# Fitting an antibody to an L7ae-like protein

The site posed a problem of mixed chemistry: a binder had to cover hydrophobic side chains while accommodating arginines, glutamates and exposed backbone. The target was a 50S ribosomal protein L7ae-like protein from Oscillospiraceae, possibly one domain of it, and the binder was an antibody Fv.

Target sequence: MEDTHSLHPRVTGLRQTQKAVAKGLAARVYLACDADPALTEPLAQLCRQAGIPVEQGITMSRLGQACRIDVGCAAAAELKPQ

Starting design: VH: EVQLVESGGGLVQPGGSLRLSCAASGFDVRYRSMHWVRQAPGKGLEWVASILTYFDLISYADSVKGRFTISADTSKNTAYLQMNSLRAEDTAVYYCARGQAGALAYWGQGTLVTVSS VL: DIQMTQSPSSLSASVGDRVTITCRASQSIIYNLAWYQQKPGKAPKLLIYSASYLQSGVPSRFSGSRSGTDFTLTISSLQPEDFATYYCQQNNFDSSTFGQGTKVEIK

Computed backbone of the complex, before any changes:
């Protein structure tokens, strides 16, 4: 779900974030520190390899709240302009 | 390139207040986590507070909750630490740092706060 | 809160020695661990992020590894400029914690 108060478009959720990273569309990525590492570690490795900035250390609950979704959020990405 | 410059430290009596500033350049403080870390003389590092303005997230160490307030002014590209009800144990060098990849990649040179009668 | 137990608190070593420093997290932090070097009167300098990734400009003699909740910083061949205090940090936004520090001194 996109955050309408952001200056840049955003994707939320692990699948959408993984797709954005794989397509070179992600400007930065946020990962939850309490998400299942089997789900987040492959994405973190892709971001490191691609030089994409990653902020880690917020919980799934706080990231979900920040993205204004009803559930916890394991990952989110801010997209590159256009 | 990336620079962080702290200011506002000084000598203050117990119960007093100080406001520290961290002027940032080379990046936009809205999109990066900003942190205050302190170090008492001869002691280790202690995290104090963090802000990530993009998500409206703020957190504090238990030792400063209710007394310290972290904030950012994105128009001035500056983070702040308002310190109230200061105690002798708050005496430390206060560092501003910027997060990157889950770590504090950039640090200022620190500003000394001395709380003494 | 997550506690970081760093050991040893100090060590003496000679130039050329292999040095290891450990941190243990009180609970899983996955890879959310950084290592810092600090010299007297200076700000800390990031060495290793995400447990094992070298920060730009850091010599390759520094390396980091993880085994569960145990993390190790290794200096493969100690140089004169490596005598300093080293800290680990877990990077939880809500409650970040540093280890107590390890002072590496010349023997």
């Amino acid at each position: 779900m996109e955050d309408t108060h952001s200056l840049h478009p955003r994707v939320t959720g692990l699948r959408q974030t993984q797709k954005a990273v794989a397509k070179g569309l992600a400007a930065r990525v946020y990962l939850a520190c309490d998400a299942d590492p089997a789900l987040t570690e492959p994405l973190a490795q892709l971001c490191r390899q691609a030089g994409i900035p990653v902020e880690q250390g917020i919980t799934m609950s706080r990231l979900g709240q920040a993205c204004r979704i009803d559930v916890g959020c394991a990952a989110a990405a801010e997209l590159k302009p256009q | 390139e990336v620079q962080l410059v702290e200011s506002g430290g000084g000598l203050v009596q117990p119960g007093g207040s100080l406001r520290l500033s961290c002027a940032a350049s080379g990046f936009d403080v809205r999109y990066r986590s900003m942190h205050w870390v302190r170090q008492a003389p001869g002691k280790g590092l202690e995290w104090v507070a963090s802000i990530l303005t993009y998500f409206d997230l703020i957190s504090y160490a238990d030792s400063v909750k209710g007394r310290f307030t972290i904030s950012a002014d994105t128009s001035k590209n500056t983070a702040y630490l308002q310190m109230n009800s200061l105690r002798a144990e708050d005496t430390a060098v206060y560092y501003c740092a910027r997060g990157q990849a889950g770590a504090l990649a950039y640090w200022g040179q620190g500003t000394l706060v001395t709380v003494s009668s | 809160d997550i506690q970081m137990t760093q050991s040893p608190s100090s060590l003496s070593a000679s130039v050329g020695d292999r040095v290891t420093i450990t941190c243990r997290a009180s609970q899983s932090i996955i890879y959310n661990l950084a290592w810092y070097q600090q010299k007297p009167g200076k700000a800390p300098k990031l060495l290793i992020y995400s447990a094992s990734y070298l920060q730009s400009g850091v010599p390759s003699r520094f390396s980091g590894s993880r085994s569960g909740t145990d993390f190790t910083l290794t200096i493969s061949s100690l140089q004169p400029e490596d005598f300093a205090t080293y800290y680990c940090q877990q990077n939880n936004f809500d409650s970040s914690t540093f280890g107590q520090g390890t002072k590496v001194e010349i023997k």

All structures and binding changes here came from computation, and none was measured. Numbering runs sequentially along each chain. Binder residues are labelled heavy or light, and each variant was built on the running best and compared with it.

## Target Arg62 and the sheet face

The predicted binding call for light Asp94Glu was a loss. The aspartate in CDR-L3 had rested against target Arg62 and formed a salt bridge with it. Glutamate kept the charge, but the variant could not be placed reliably, so the extra length could only be suspected of spoiling the fit.

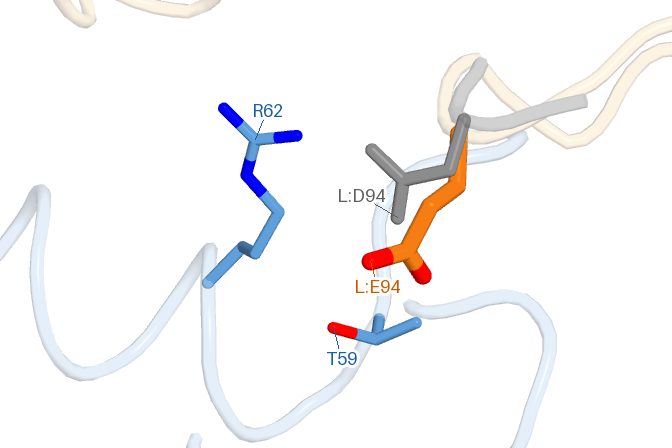
Light Asp94Glu laid onto the earlier pose near target Thr59 and Arg62, with the old side chain gray, the new one orange and target residues blue. Only one of the repeated predictions is pictured each time, with dashes for its possible hydrogen bonds; the discussion ignores those that don't recur across predictions.

Heavy Phe55Trp made the binder, by prediction, more potent than the running best. In CDR-H2, the phenylalanine had lain against target Arg10, Tyr30, Leu63 and Ala66. Tryptophan kept these partners and reached target Thr12 and Ala76, suggesting that the larger ring better filled this largely nonpolar space between sheet and helix. Nearby, heavy Tyr31 gained a hydrogen bond to the target His8 backbone. The mutation was carried forward.

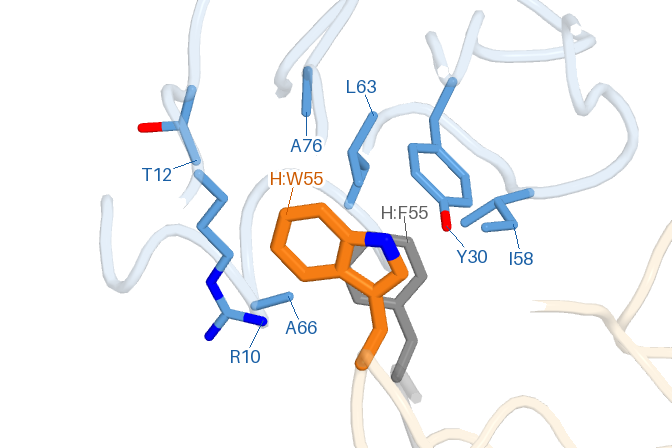
Heavy Phe55Trp among target Arg10, Thr12, Tyr30, Ile58, Leu63, Ala66 and Ala76.

## CDR-H3 and neighbouring loops

Computed affinity after heavy Ala101Glu was reduced. The alanine in CDR-H3 had made a backbone-to-backbone hydrogen bond with target Val54. Glutamate gained a salt bridge to target Arg48 but gave up that bond, and the hydrogen bonds from light Tyr53 to target Arg48 and from heavy Tyr31 to target His8 also went. The new charge pair apparently did not repay these losses.

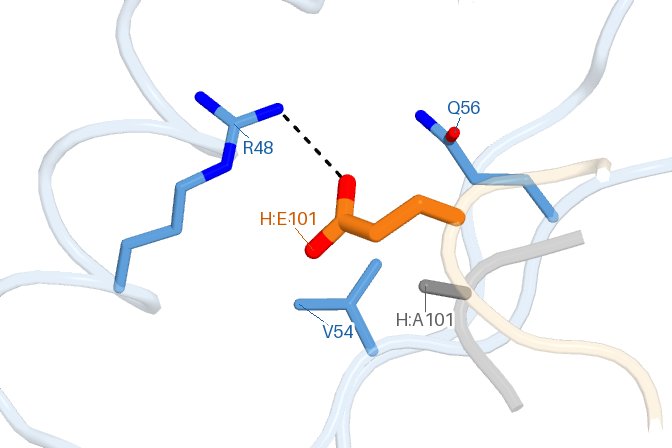
Heavy Ala101Glu beside target Arg48, Val54 and Gln56.

Heavy Tyr54Phe/heavy Ala101Glu/light Asn91Tyr impaired modelled binding. Heavy Phe54 still lay against target Arg10, Tyr30 and Glu78, but lacked the tyrosine's hydrogen bonds to target His8, Pro9 and Arg10. Heavy Glu101 paired with target Arg48, this time keeping the backbone bond to target Val54. Light Asn91 had only grazed target Gly57, and its replacement found no steady partner. The loss could not be assigned to any one mutation.

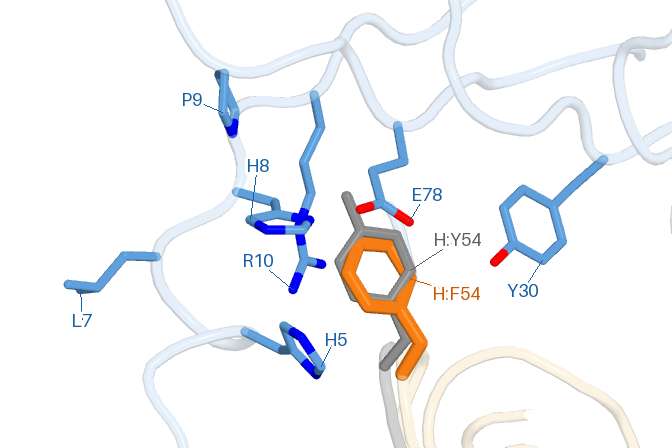
Heavy Tyr54Phe with target His5, Leu7, His8, Pro9, Arg10, Tyr30 and Glu78.

Carrying heavy Gly99His, the binder was expected to bind far less readily. The glycine had just brushed target Glu55, and the histidine variant yielded no dependable structure. A bulky ring may have had no room at the base of CDR-H3.

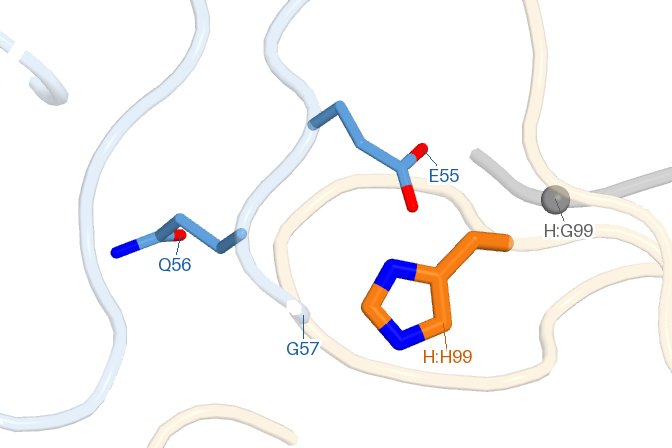
Heavy Gly99His near target Glu55, Gln56 and Gly57.

## CDR-H2 and the rim

With heavy Leu52Val/heavy Tyr54Glu/light Asp94Trp, the modelled complex seemed far more loosely bound. The mutations shortened a side chain touching target Tyr30, replaced an aromatic ring with an acid near target Glu78, and removed the charge that paired with target Arg62. Any of these could have hurt, and the uncertain structure did not distinguish them.

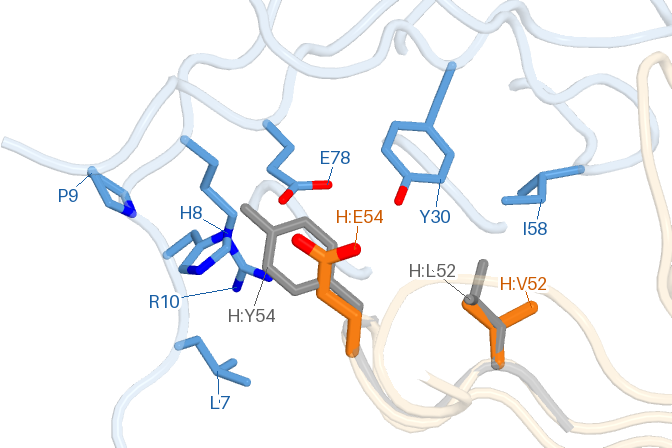
Heavy Tyr54Glu and Leu52Val laid onto the earlier pose, near target Leu7, His8, Pro9, Arg10, Tyr30, Ile58 and Glu78.

For heavy Tyr54Phe alone, the predicted call was a large loss. The tyrosine had hydrogen-bonded to the backbone of target His8 and Pro9, which a phenylalanine side chain cannot do. No trustworthy pose emerged, but the result suggested that the hydroxyl mattered in this background.

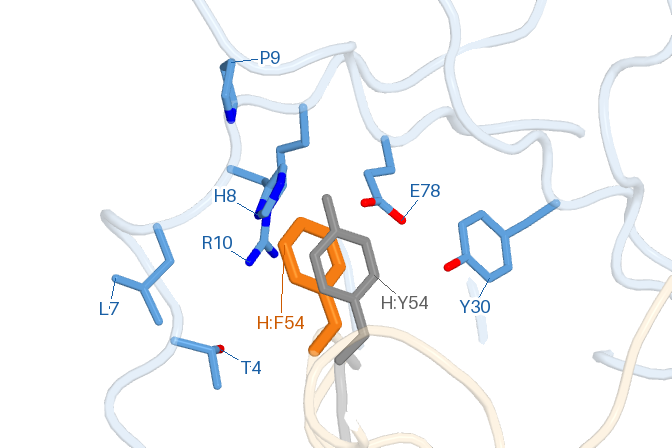
Heavy Tyr54Phe near target Thr4, Leu7, His8, Pro9, Arg10, Tyr30 and Glu78.

Light Ile30Thr left the binder much less potent by prediction. In CDR-L1, the isoleucine had leaned on target Asp34 and Pro37. The smaller, more polar threonine may have covered the proline ring poorly, although the variant's placement was too uncertain to confirm it.

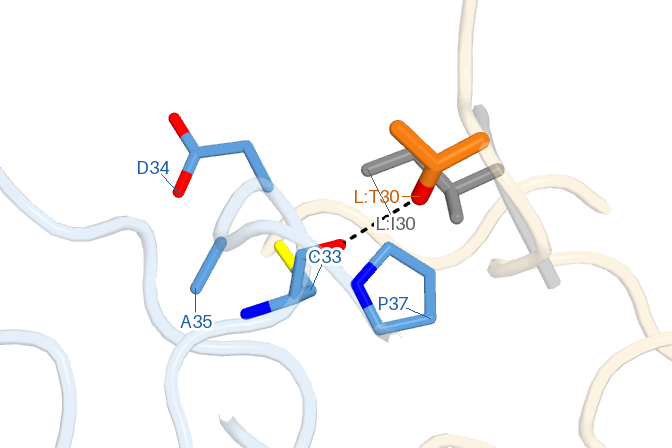
Light Ile30Thr beside target Cys33, Asp34, Ala35 and Pro37.

Expected affinity after heavy Ser59Lys fell sharply. The serine had sat at the edge of contact with target Arg62. The variant had no reliable pose, but a long, positive side chain beside that arginine was a plausible source of repulsion.

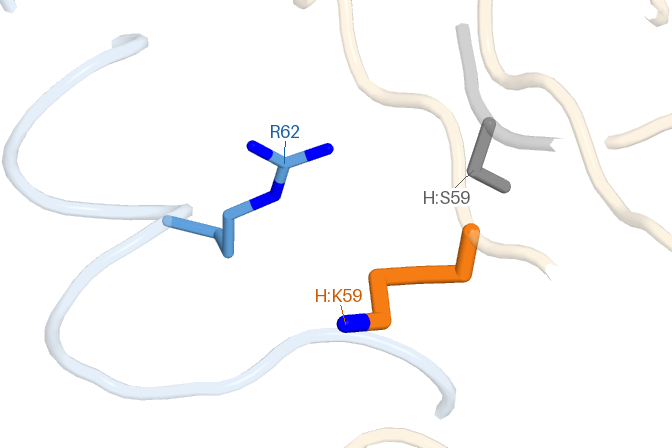
Heavy Ser59Lys near target Arg62.

## The heavy-chain loops along the sheet

Heavy Tyr31Leu greatly impaired predicted binding. This CDR-H1 tyrosine had touched target His8 and Glu78 and hydrogen-bonded to the His8 backbone, while its own backbone bonded to target Tyr30. Leucine may have kept bulk in a polar spot without offering a side-chain hydrogen bond, though no firm structure was available to check.

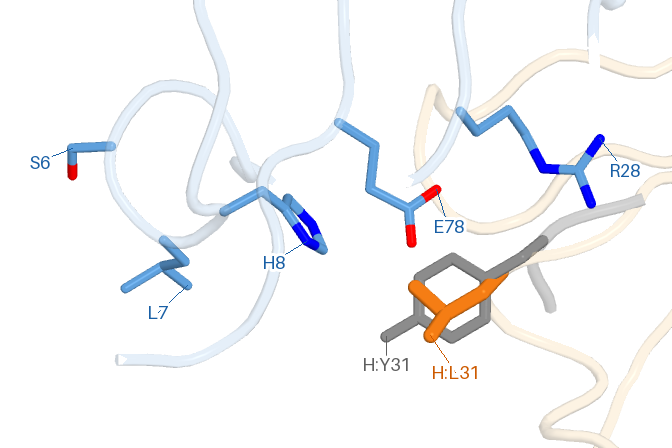
Heavy Tyr31Leu with target Ser6, Leu7, His8, Arg28 and Glu78.

Given heavy Trp55Ser, the binder was computed to bind far less readily, and it could not be positioned with confidence. Serine was presumably too small to cover the surface from target Thr12 and Tyr30 to Leu63 and Ala76. The order here, tryptophan over phenylalanine over serine, followed side-chain size.

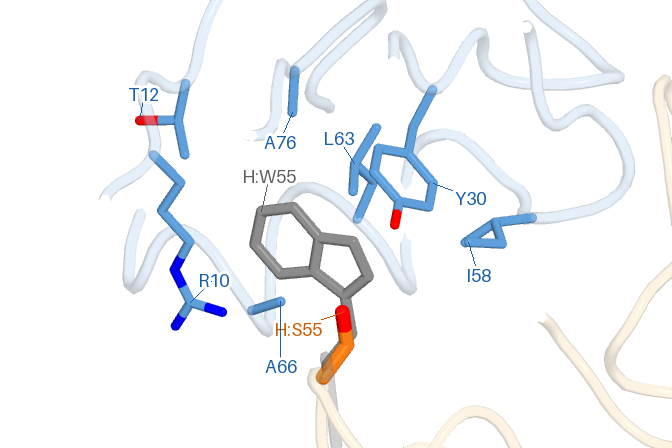
Heavy Trp55Ser laid onto the earlier pose among target Arg10, Thr12, Tyr30, Ile58, Leu63, Ala66 and Ala76.

With heavy Ser33Ala, the modelled complex seemed about as tightly bound. The serine's hydrogen bond to target Glu55 gave way to a glancing contact, so that bond appeared to contribute little, perhaps because water could serve the glutamate equally well. The running best kept its serine.

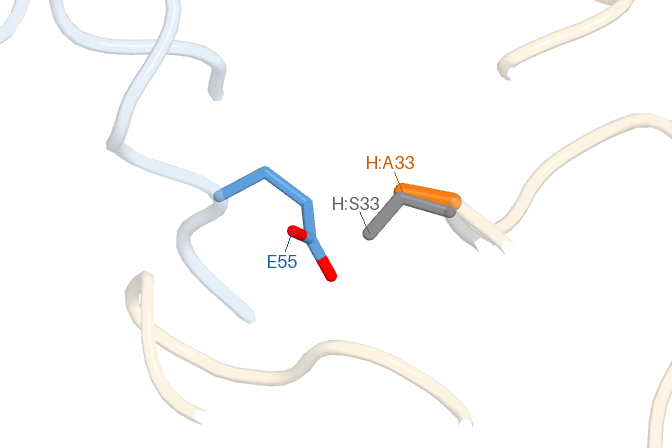
Heavy Ser33Ala beside target Glu55.

The predicted call for heavy Tyr31Gly/heavy Tyr54Phe/heavy Gly102Gln was a large gain. Heavy Gly31 gave up the tyrosine's side-chain contacts but kept the backbone bond to target Tyr30. Heavy Phe54 lost the hydrogen bonds to target His8 and Pro9, yet settled against His8 and retained its contacts with target Arg10, Tyr30 and Glu78. Heavy Gln102 packed against target Gln56, which the glycine had hardly reached.

Heavy Arg30 also gained packing and a hydrogen bond with target His8, despite approaching the like charge of target Arg28. Removing the ring at heavy position 31 may have allowed a rearrangement that made the neighbouring hydroxyl dispensable. No mutation could be credited individually, and all three were carried forward.

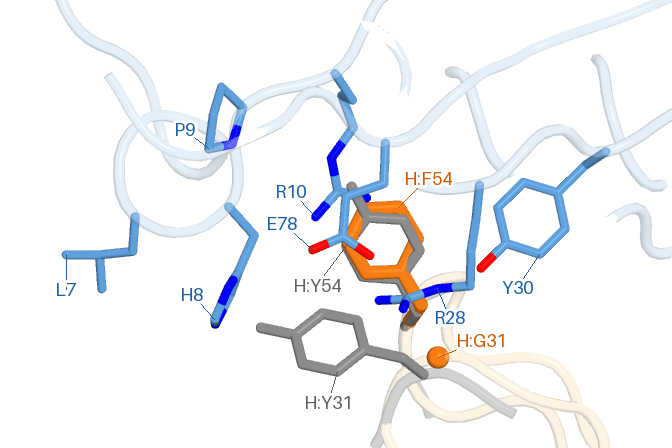
Heavy Tyr54Phe and Tyr31Gly with target Leu7, His8, Pro9, Arg10, Arg28, Tyr30 and Glu78.

Heavy Ile58Gln rendered the binder far less potent in the model. Both residues hydrogen-bonded to target Arg62 through their own backbone, so the contacts did not explain the loss.

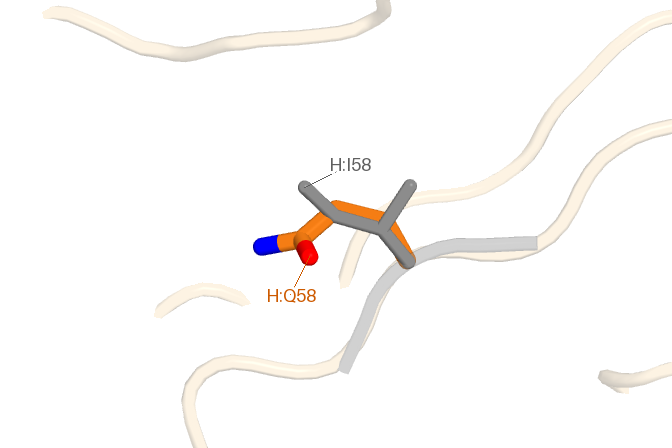
Heavy Ile58Gln, with no target residue close enough to be drawn.

Computed affinity after heavy Ala101Glu, in this background, was improved. The alanine now made backbone-to-backbone bonds with target Val54 and Gln56. Glutamate preserved them, packed against target Val54 and added the salt bridge to target Arg48, while light Tyr53 gained a hydrogen bond to target Gln45. The charge pair seemed to pay when the surrounding contacts survived, as they had not in the earlier variants. The mutation was kept.

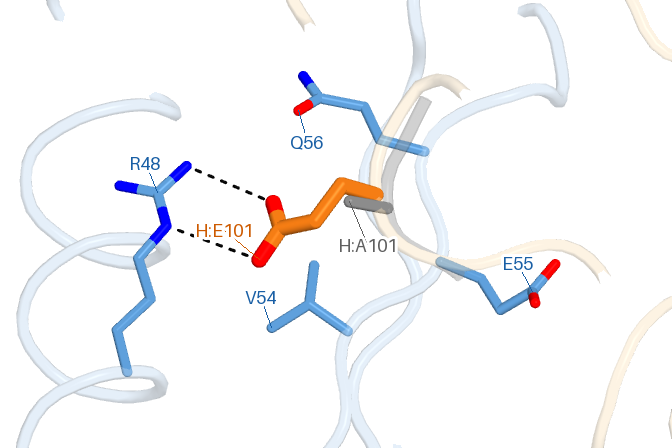
Heavy Ala101Glu with target Arg48, Val54, Glu55 and Gln56.

## What this target wants

The best design carried heavy Tyr31Gly/Tyr54Phe/Phe55Trp/Ala101Glu/Gly102Gln and an unchanged light chain. It was predicted to bind far better than the starting design, with a confidently modelled interface.

Final design: VH: EVQLVESGGGLVQPGGSLRLSCAASGFDVRGRSMHWVRQAPGKGLEWVASILTFWDLISYADSVKGRFTISADTSKNTAYLQMNSLRAEDTAVYYCARGQEQALAYWGQGTLVTVSS VL: DIQMTQSPSSLSASVGDRVTITCRASQSIIYNLAWYQQKPGKAPKLLIYSASYLQSGVPSRFSGSRSGTDFTLTISSLQPEDFATYYCQQNNFDSSTFGQGTKVEIK

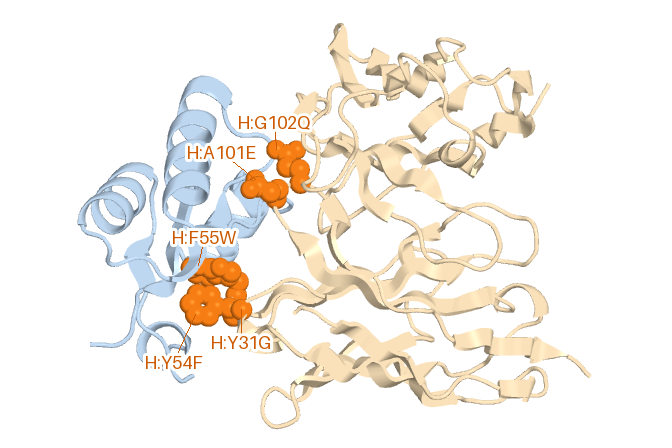
The whole final complex, with the target pale blue, the binder pale orange and side chains that differ from the start as orange spheres.

The predictions favored a large aromatic at heavy 55, between the target's sheet and helix, and another aromatic at heavy 54 against target Arg10, Tyr30 and Glu78. Phenylalanine at heavy 54 was favored only in company with heavy Gly31 and Gln102. Target arginines were best met by acids: aspartate at light 94 for Arg62, and glutamate at heavy 101 for Arg48, provided the backbone pairing with target Val54 and the neighbouring contacts held. Isoleucine was preferred at light 30, against target Pro37, and for unclear reasons at heavy 58, whereas the hydroxyl of heavy Ser33 appeared optional.

The predictions argued against shrinking heavy 55, lengthening the acid at light 94, or introducing histidine at heavy 99, leucine at heavy 31 or lysine at heavy 59. They also warned against judging a mutation apart from its background, since heavy Tyr54Phe and Ala101Glu each lowered predicted binding in one setting and belonged to the best design in another.